# Design review: a minibinder against a DUF2007 domain-containing protein

The binder covered a mostly helical surface on its target, a DUF2007 domain-containing protein from Eubacteriales. Acidic side chains lay there beside hydrophobic ones, and glycines left parts of the backbone accessible.

Target sequence: MERKVVKIYSAESSIQAEMILDTLGGNQIPAYKKDVGSSGIMNVYGTNSLGGEEIYVAEEDAEQALEVLGGMGL

Starting binder, 85 residues: SPEERRKRAEIAAVRKGLKKGRAYNANMRKEKAETEAAYVAHGRGDSPEARDDARKIQIYHNIIVTTARLIRKYERILADLLAQQ

Co-folded model of the target and the binder:
Amino acid sequence: MERKVVKIYSAESSIQAEMILDTLGGNQIPAYKKDVGSSGIMNVYGTNSLGGEEIYVAEEDAEQALEVLGGMGL
Amino acid sequence: SPEERRKRAEIAAVRKGLKKGRAYNANMRKEKAETEAAYVAHGRGDSPEARDDARKIQIYHNIIVTTARLIRKYERILADLLAQQ
Repeated sequence: MERKVVKIYSAESSIQAEMILDTLGGNQIPAYKKDVGSSGIMNVYGTNSLGGEEIYVAEEDAEQALEVLGGMGL
Repeated sequence: SPEERRKRAEIAAVRKGLKKGRAYNANMRKEKAETEAAYVAHGRGDSPEARDDARKIQIYHNIIVTTARLIRKYERILADLLAQQ
């Protein structure tokens, strides 16, 4: 059965998204981002550091993911 | 020039990201200390309450470690960007 994903956060930048993704991963919660805007600015990682990004997790992980984000003060 | 404007924008974005990362790290150290106090208040035992406190402490520790690493990463990126000016 394919797991459903849900959006848990809309990050204002790729830097914030990276911090959230790495923190979720450090708490063993797989997550991925989806770019929701375009920007002509590339950073050293080849990603858009000034655009907004959405963060997704499996539905079953959503409660734990929100707890981690709450711990970050989000 | 367009290149100089792009670099200034990138520097500003990194500085803003660092400010947020430092705030996440600081908030988490505060929350961890509060949860450690609750863990003591629950007796540090094997009760459901104490196990939940210990679980939260581990989550908060991981956030502290991750945000500290990312702060150092972006501090290096910022230093490199400034050296190019």

All structures and binding outcomes here came from computation, not measurement. Each trial made one mutation in the reference, the best design up to that point, and the mutation was carried forward only if its variant became the new reference.

## 1. N27H

There was reason to expect that N27H weakened binding. On binder helix 1, Asn27 had hydrogen-bonded to the backbone of target Gly71, whereas the histidine variant could not be placed reliably. The ring may have been unable to reproduce the amide's geometry.

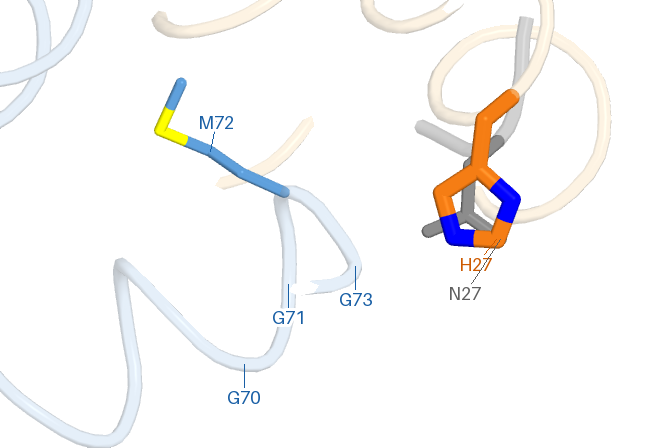
N27H near target Gly70, Gly71, Met72 and Gly73, with the old side chain gray, the new one orange and target residues blue. Throughout, dashed lines are the polar contacts of just the one model drawn; the description keeps to bonds found in a majority of the models.

## 2. R55S

In the R55S variant, the predicted interaction was weakened. Arg55, on binder helix 2, had formed a salt bridge with target Glu67, and no dependable complex emerged with serine. The short, neutral side chain presumably could not replace that pairing.

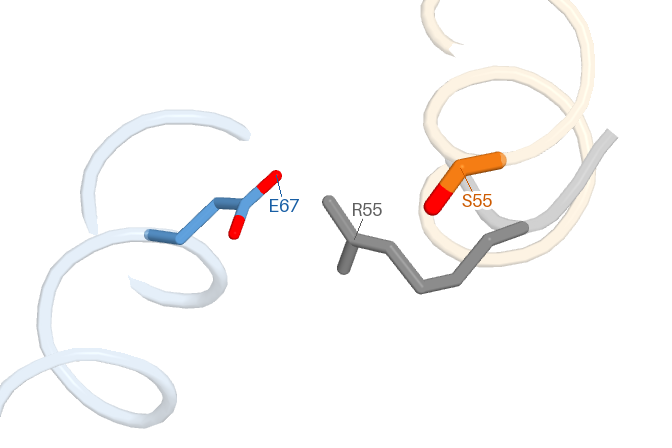
R55S beside target Glu67.

## 3. Y60N

After Y60N, the binder was predicted to bind more loosely. Its Tyr60, on helix 2, had only grazed target Gly71, yet asparagine left the binding mode uncertain. So light a contact did not explain the loss.

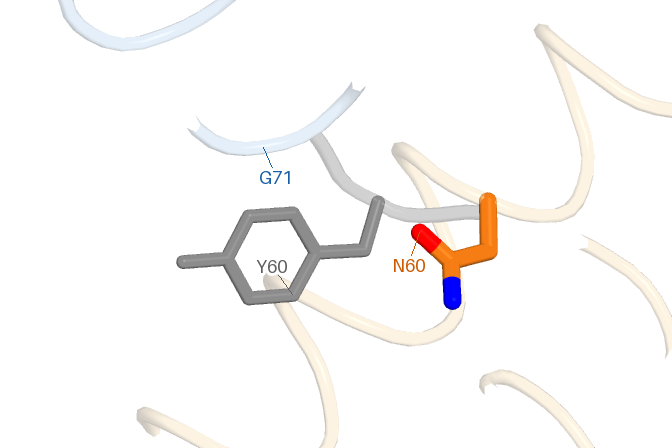
Y60N with target Gly71.

## 4. K73V

Against the target, the K73V form was predicted to perform worse than the reference. Lys73, on binder helix 2, had made a salt bridge with target Glu18. The valine variant found no convincing placement, plausibly because it offered that acid no positive charge.

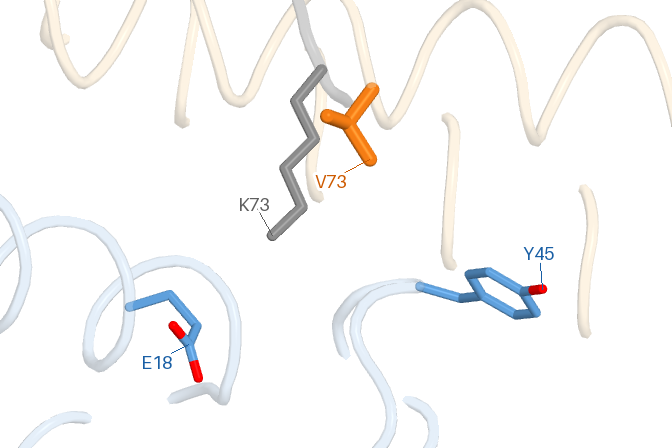
K73V with target Glu18 and Tyr45.

## 5. T66S

T66S was expected to make binding neither stronger nor weaker. Thr66, on binder helix 2, had packed against target Asp22 and Thr23; serine kept that packing and hydrogen-bonded to both. The new bonds may have merely offset the lost methyl group, and threonine stayed.

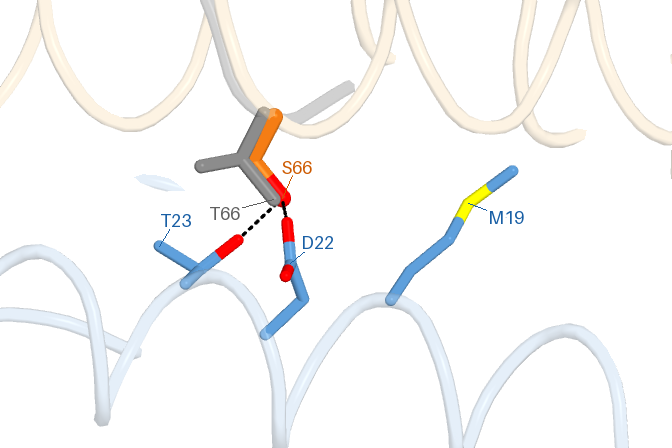
T66S among target Met19, Asp22 and Thr23.

## 6. M28F

In the M28F variant, the modelled interaction was weakened. Met28, on binder helix 1, had rested on target Gly71, and phenylalanine gave no trustworthy pose. A rigid ring was perhaps too bulky so near the target backbone.

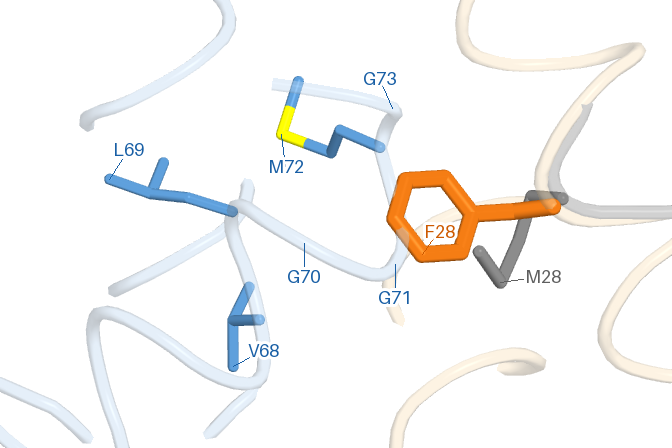
M28F laid onto the earlier design's pose, with target residues Val68 through Gly73.

## 7. R6H

After R6H, the binder was expected to bind as before. Neither residue at this helix 1 position touched the target consistently. Binder Ile77 lost its packing on target Tyr45, apparently at little cost, and the reference was unchanged.

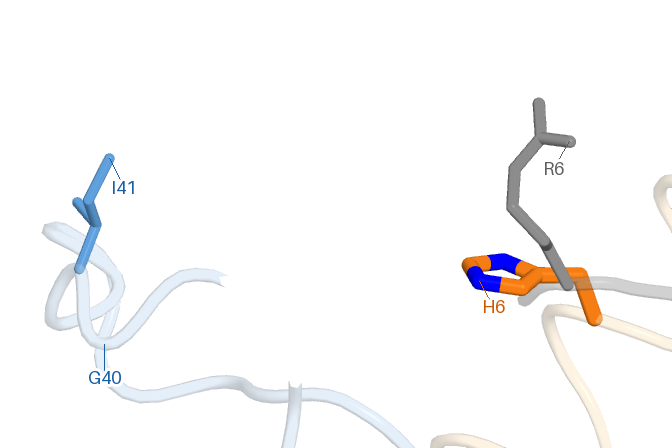
R6H with target Gly40 and Ile41.

## 8. K20Q

The K20Q form performed far better than the reference in the predictions and replaced it. Lys20, on binder helix 1, had packed on target Glu12 and formed a salt bridge with it. Glutamine hydrogen-bonded to that loop residue instead, while binder Ile77 came off target Tyr45. A neutral amide may have fitted better or cost less to remove from water, though the contacts alone did not explain so large a gain.

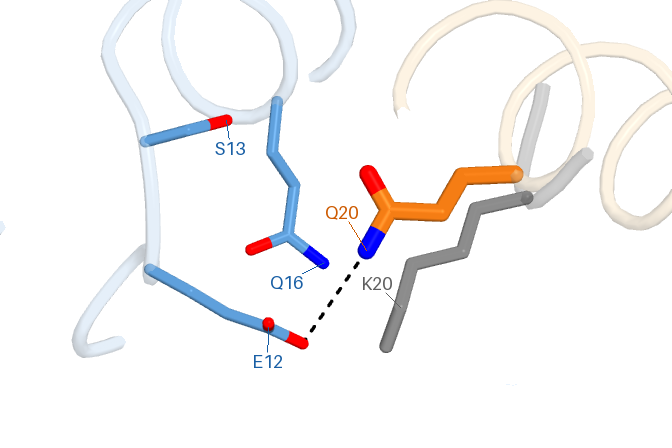
K20Q beside target Glu12, Ser13 and Gln16.

## 9. Q20T

There was reason to expect that Q20T made binding much weaker. Binder Gln20 had hydrogen-bonded to target Glu12, and with threonine the complex was poorly defined. Lysine and glutamine had both reached that acid, so threonine was probably too short.

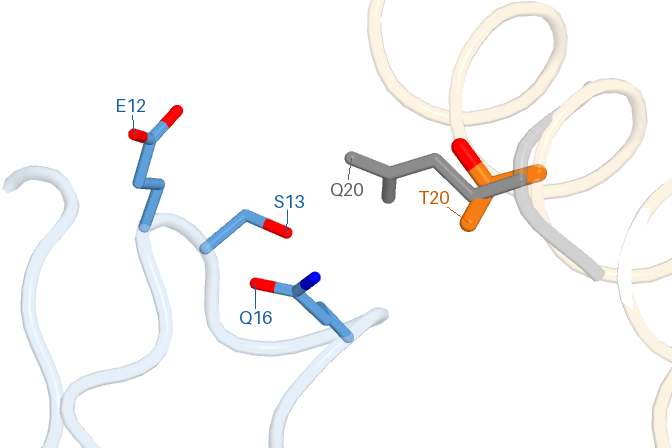
Q20T beside target Glu12, Ser13 and Gln16.

## 10. G17K

In the G17K variant, the computed interaction was greatly weakened. Gly17, on binder helix 1, had brushed target Ile15 and Met19, and the lysine variant had no reliable pose. There was probably little room for a long, charged side chain against these hydrophobic residues.

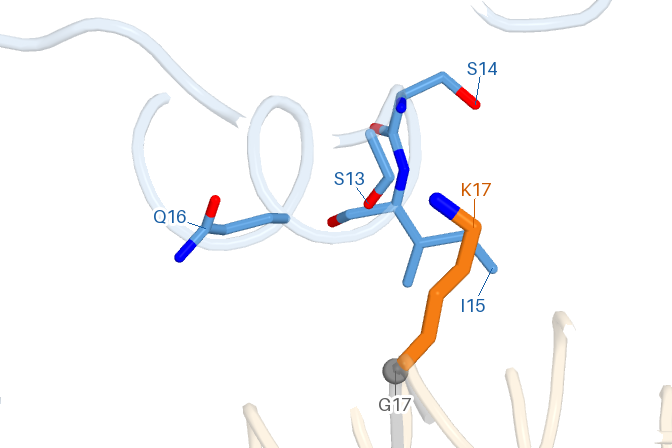
G17K laid onto the earlier design's pose, with target Ser13, Ser14, Ile15 and Gln16.

## 11. L70V

After L70V, the binder was predicted to bind far more loosely. Its Leu70, on helix 2, had packed across target Glu18, Met19 and Asp22; valine no longer reached Asp22. Binder Lys73 gained packing on target Glu18, but binder Asn27 lost its hydrogen bond to target Gly71, suggesting that the shorter, branched side chain disturbed the wider fit.

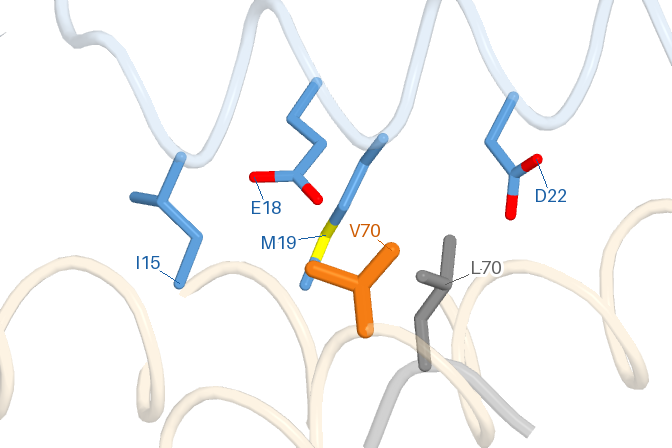
L70V among target Ile15, Glu18, Met19 and Asp22.

## 12. I59M

The I59M form was predicted to outperform the reference and took its place. In the outgoing reference, Ile59 on binder helix 2 had only skimmed target Asn27, Glu67 and Val68. Methionine packed against Glu67 and Val68, its longer, flexible chain apparently closing a gap.

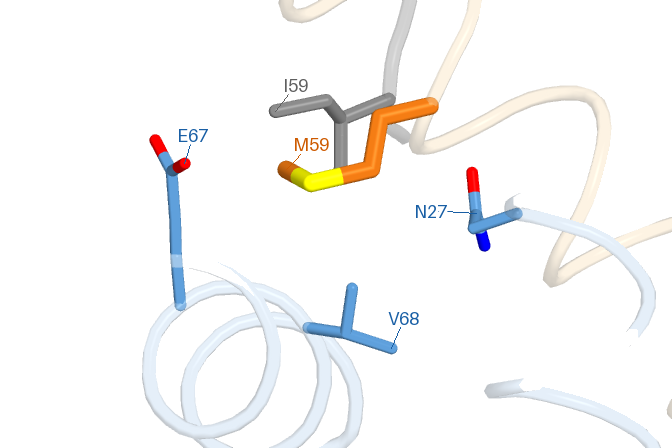
I59M with target Asn27, Glu67 and Val68.

## 13. N62Q

N62Q was expected to leave binding about the same and was not kept. Asn62, on binder helix 2, had hydrogen-bonded to target Asn27, whereas glutamine made only glancing contact with target Gly26 and Asn27. New packing of binder Tyr74 on target Tyr45 may have compensated.

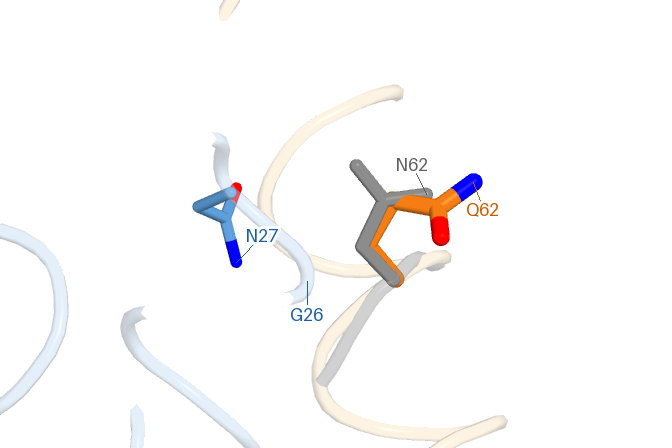
N62Q beside target Gly26 and Asn27.

## 14. K56G

In the K56G variant, the predicted interaction was weakened. Lys56, on binder helix 2, had lightly touched target Glu67, and glycine made no lasting contact. The mutation may have loosened the helix or removed useful positive charge near that acid.

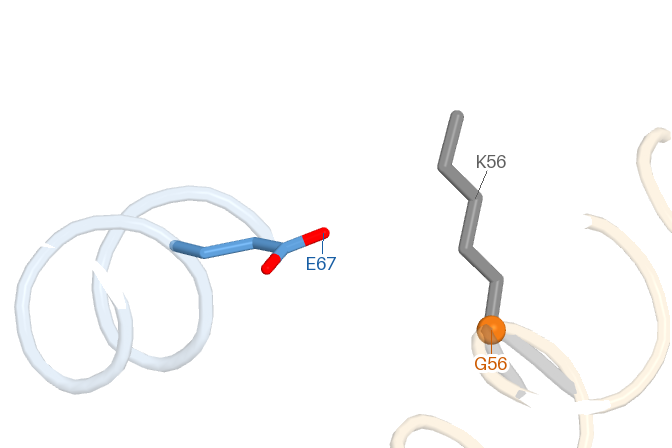
K56G with target Glu67.

## 15. V14A

After V14A, the binder was expected to hold the target less tightly. Val14, on binder helix 1, had packed against target Tyr45, while alanine just grazed target Ile15. A methyl group seemed too small to maintain the hydrophobic contact with the ring.

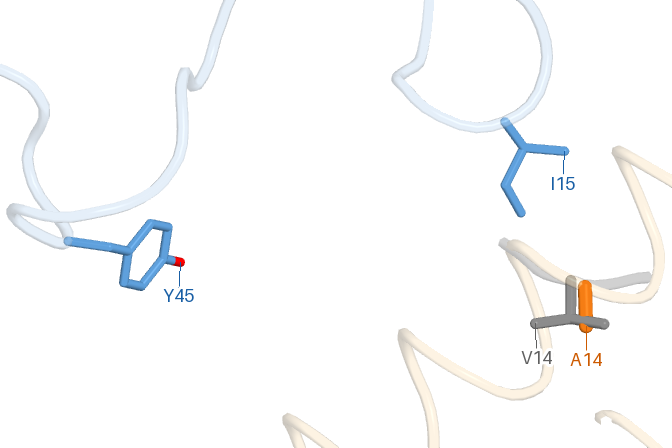
V14A with target Ile15 and Tyr45.

## 16. N27Q

The N27Q form performed far worse than the reference in the predictions. Binder Asn27 had hydrogen-bonded to the backbone of target Gly71; glutamine had no steady partner, and the pose shifted. Binder Lys16 lost its salt bridge to target Glu12, and binder Tyr24 lost its hydrogen bond to target Gln16 and its packing on Met72.

In exchange, Tyr24 bonded to the Met72 backbone, and binder Met59 and Tyr74 packed on target Gly71 and Ser14, respectively. Together with N27H, this suggested that the site depended on asparagine's particular length and shape.

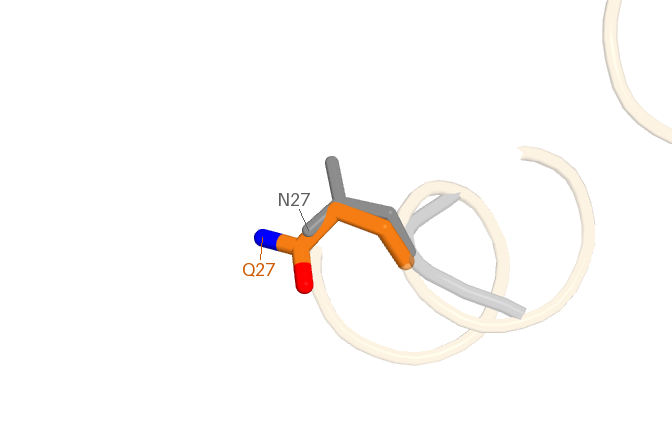
N27Q with the old binder laid onto the new pose and no target residue near enough to draw.

## 17. G21L

There was reason to expect much weaker binding with G21L. Gly21, on binder helix 1, had faintly contacted target Met19, and leucine merely brushed target Thr23 and Met72. Binder Asn27 and Asn62 lost their hydrogen bonds to the target, and binder Ile63 came off target Thr23. The added bulk probably propped the surfaces apart.

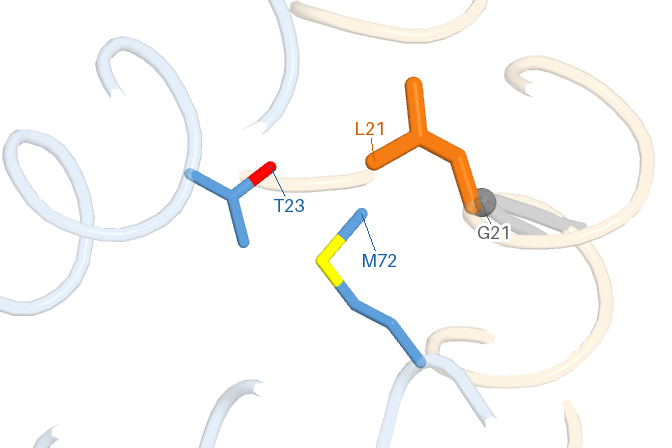
G21L near target Thr23 and Met72, with the old binder laid onto the new pose.

## 18. E31L

In the E31L variant, the modelled interaction was strengthened, making it the new reference. Glu31, on binder helix 1, had made no consistent contact, whereas leucine packed on target Gly71. A nonpolar side chain presumably covered the exposed glycine better than a carboxylate, which prefers water.

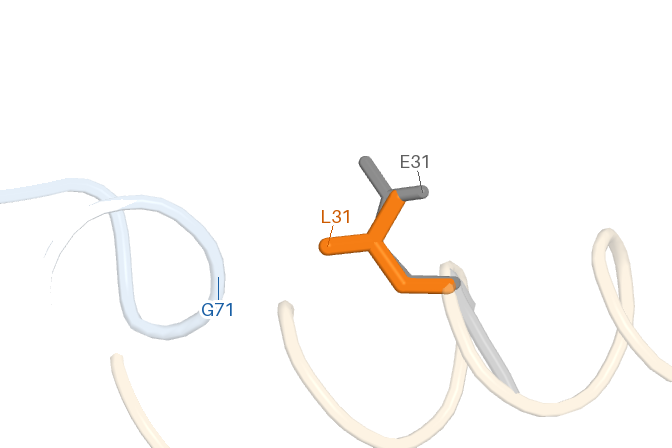
E31L beside target Gly71.

## 19. M28A

After M28A, the binder was predicted to bind tighter, and the mutation was kept. Where binder Met28 had packed on target Gly71, alanine formed a backbone-to-backbone hydrogen bond with it. Binder Asn27 also gained a hydrogen bond to the backbone of target Gly70 and packing on Met72 and Gly73. Given the loss with phenylalanine in an earlier reference, less bulk here appeared to allow a closer approach.

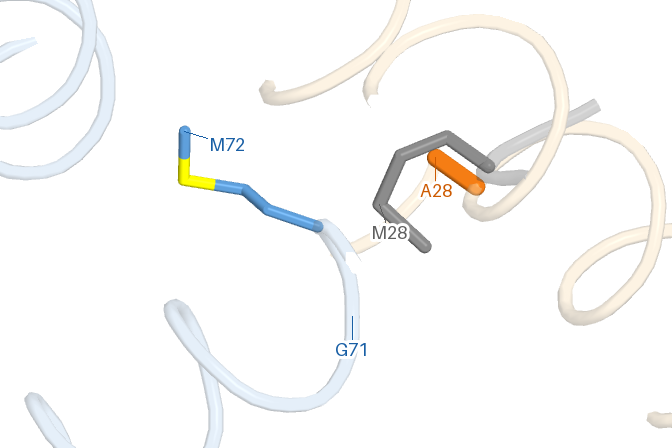
M28A beside target Gly71 and Met72.

## The resulting design

The best design carried K20Q, I59M, E31L and M28A. It was predicted to bind far better than the start, with a confidently modelled interface.

Final sequence: SPEERRKRAEIAAVRKGLKQGRAYNANARKLKAETEAAYVAHGRGDSPEARDDARKIQMYHNIIVTTARLIRKYERILADLLAQQ

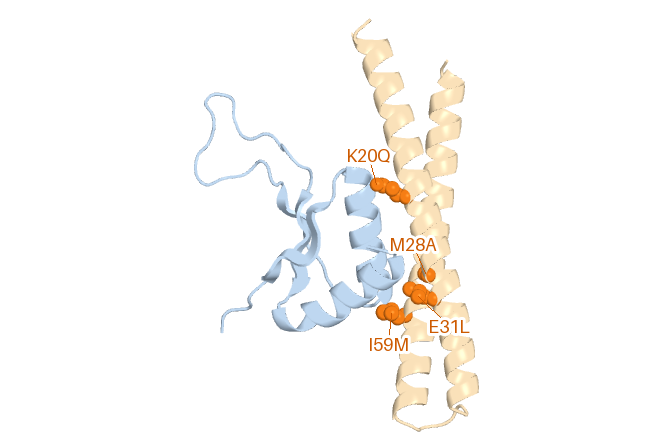
The whole final complex, with the target pale blue, the binder pale orange and side chains that differ from the start as orange spheres.

## What this target wanted from a binder

On binder helix 1, the predictions favored amides of the proper length: Gln20 for target Glu12, and Asn27 for the backbone of target Gly70 and Gly71. They preferred small residues at binder positions 17, 21 and 28, and aliphatic ones at 14 and 31, here valine and leucine.

On binder helix 2, they favored positive charge at 55 and 73, facing target Glu67 and Glu18, and hydrophobic reach from binder Met59 and Leu70. Binder Lys56 and Tyr60 were worth retaining, while position 62 tolerated glutamine and 66 serine. Binder Tyr24, Ile63 and Tyr74 also packed in the interface, and Lys16 and Arg69 paired with target acids, but these positions were not varied.

The predictions argued against adding bulk where helix 1 approached the target, shortening side chains that had to reach it, replacing binder Asn27, and assuming that a salt bridge always beats a neutral hydrogen bond.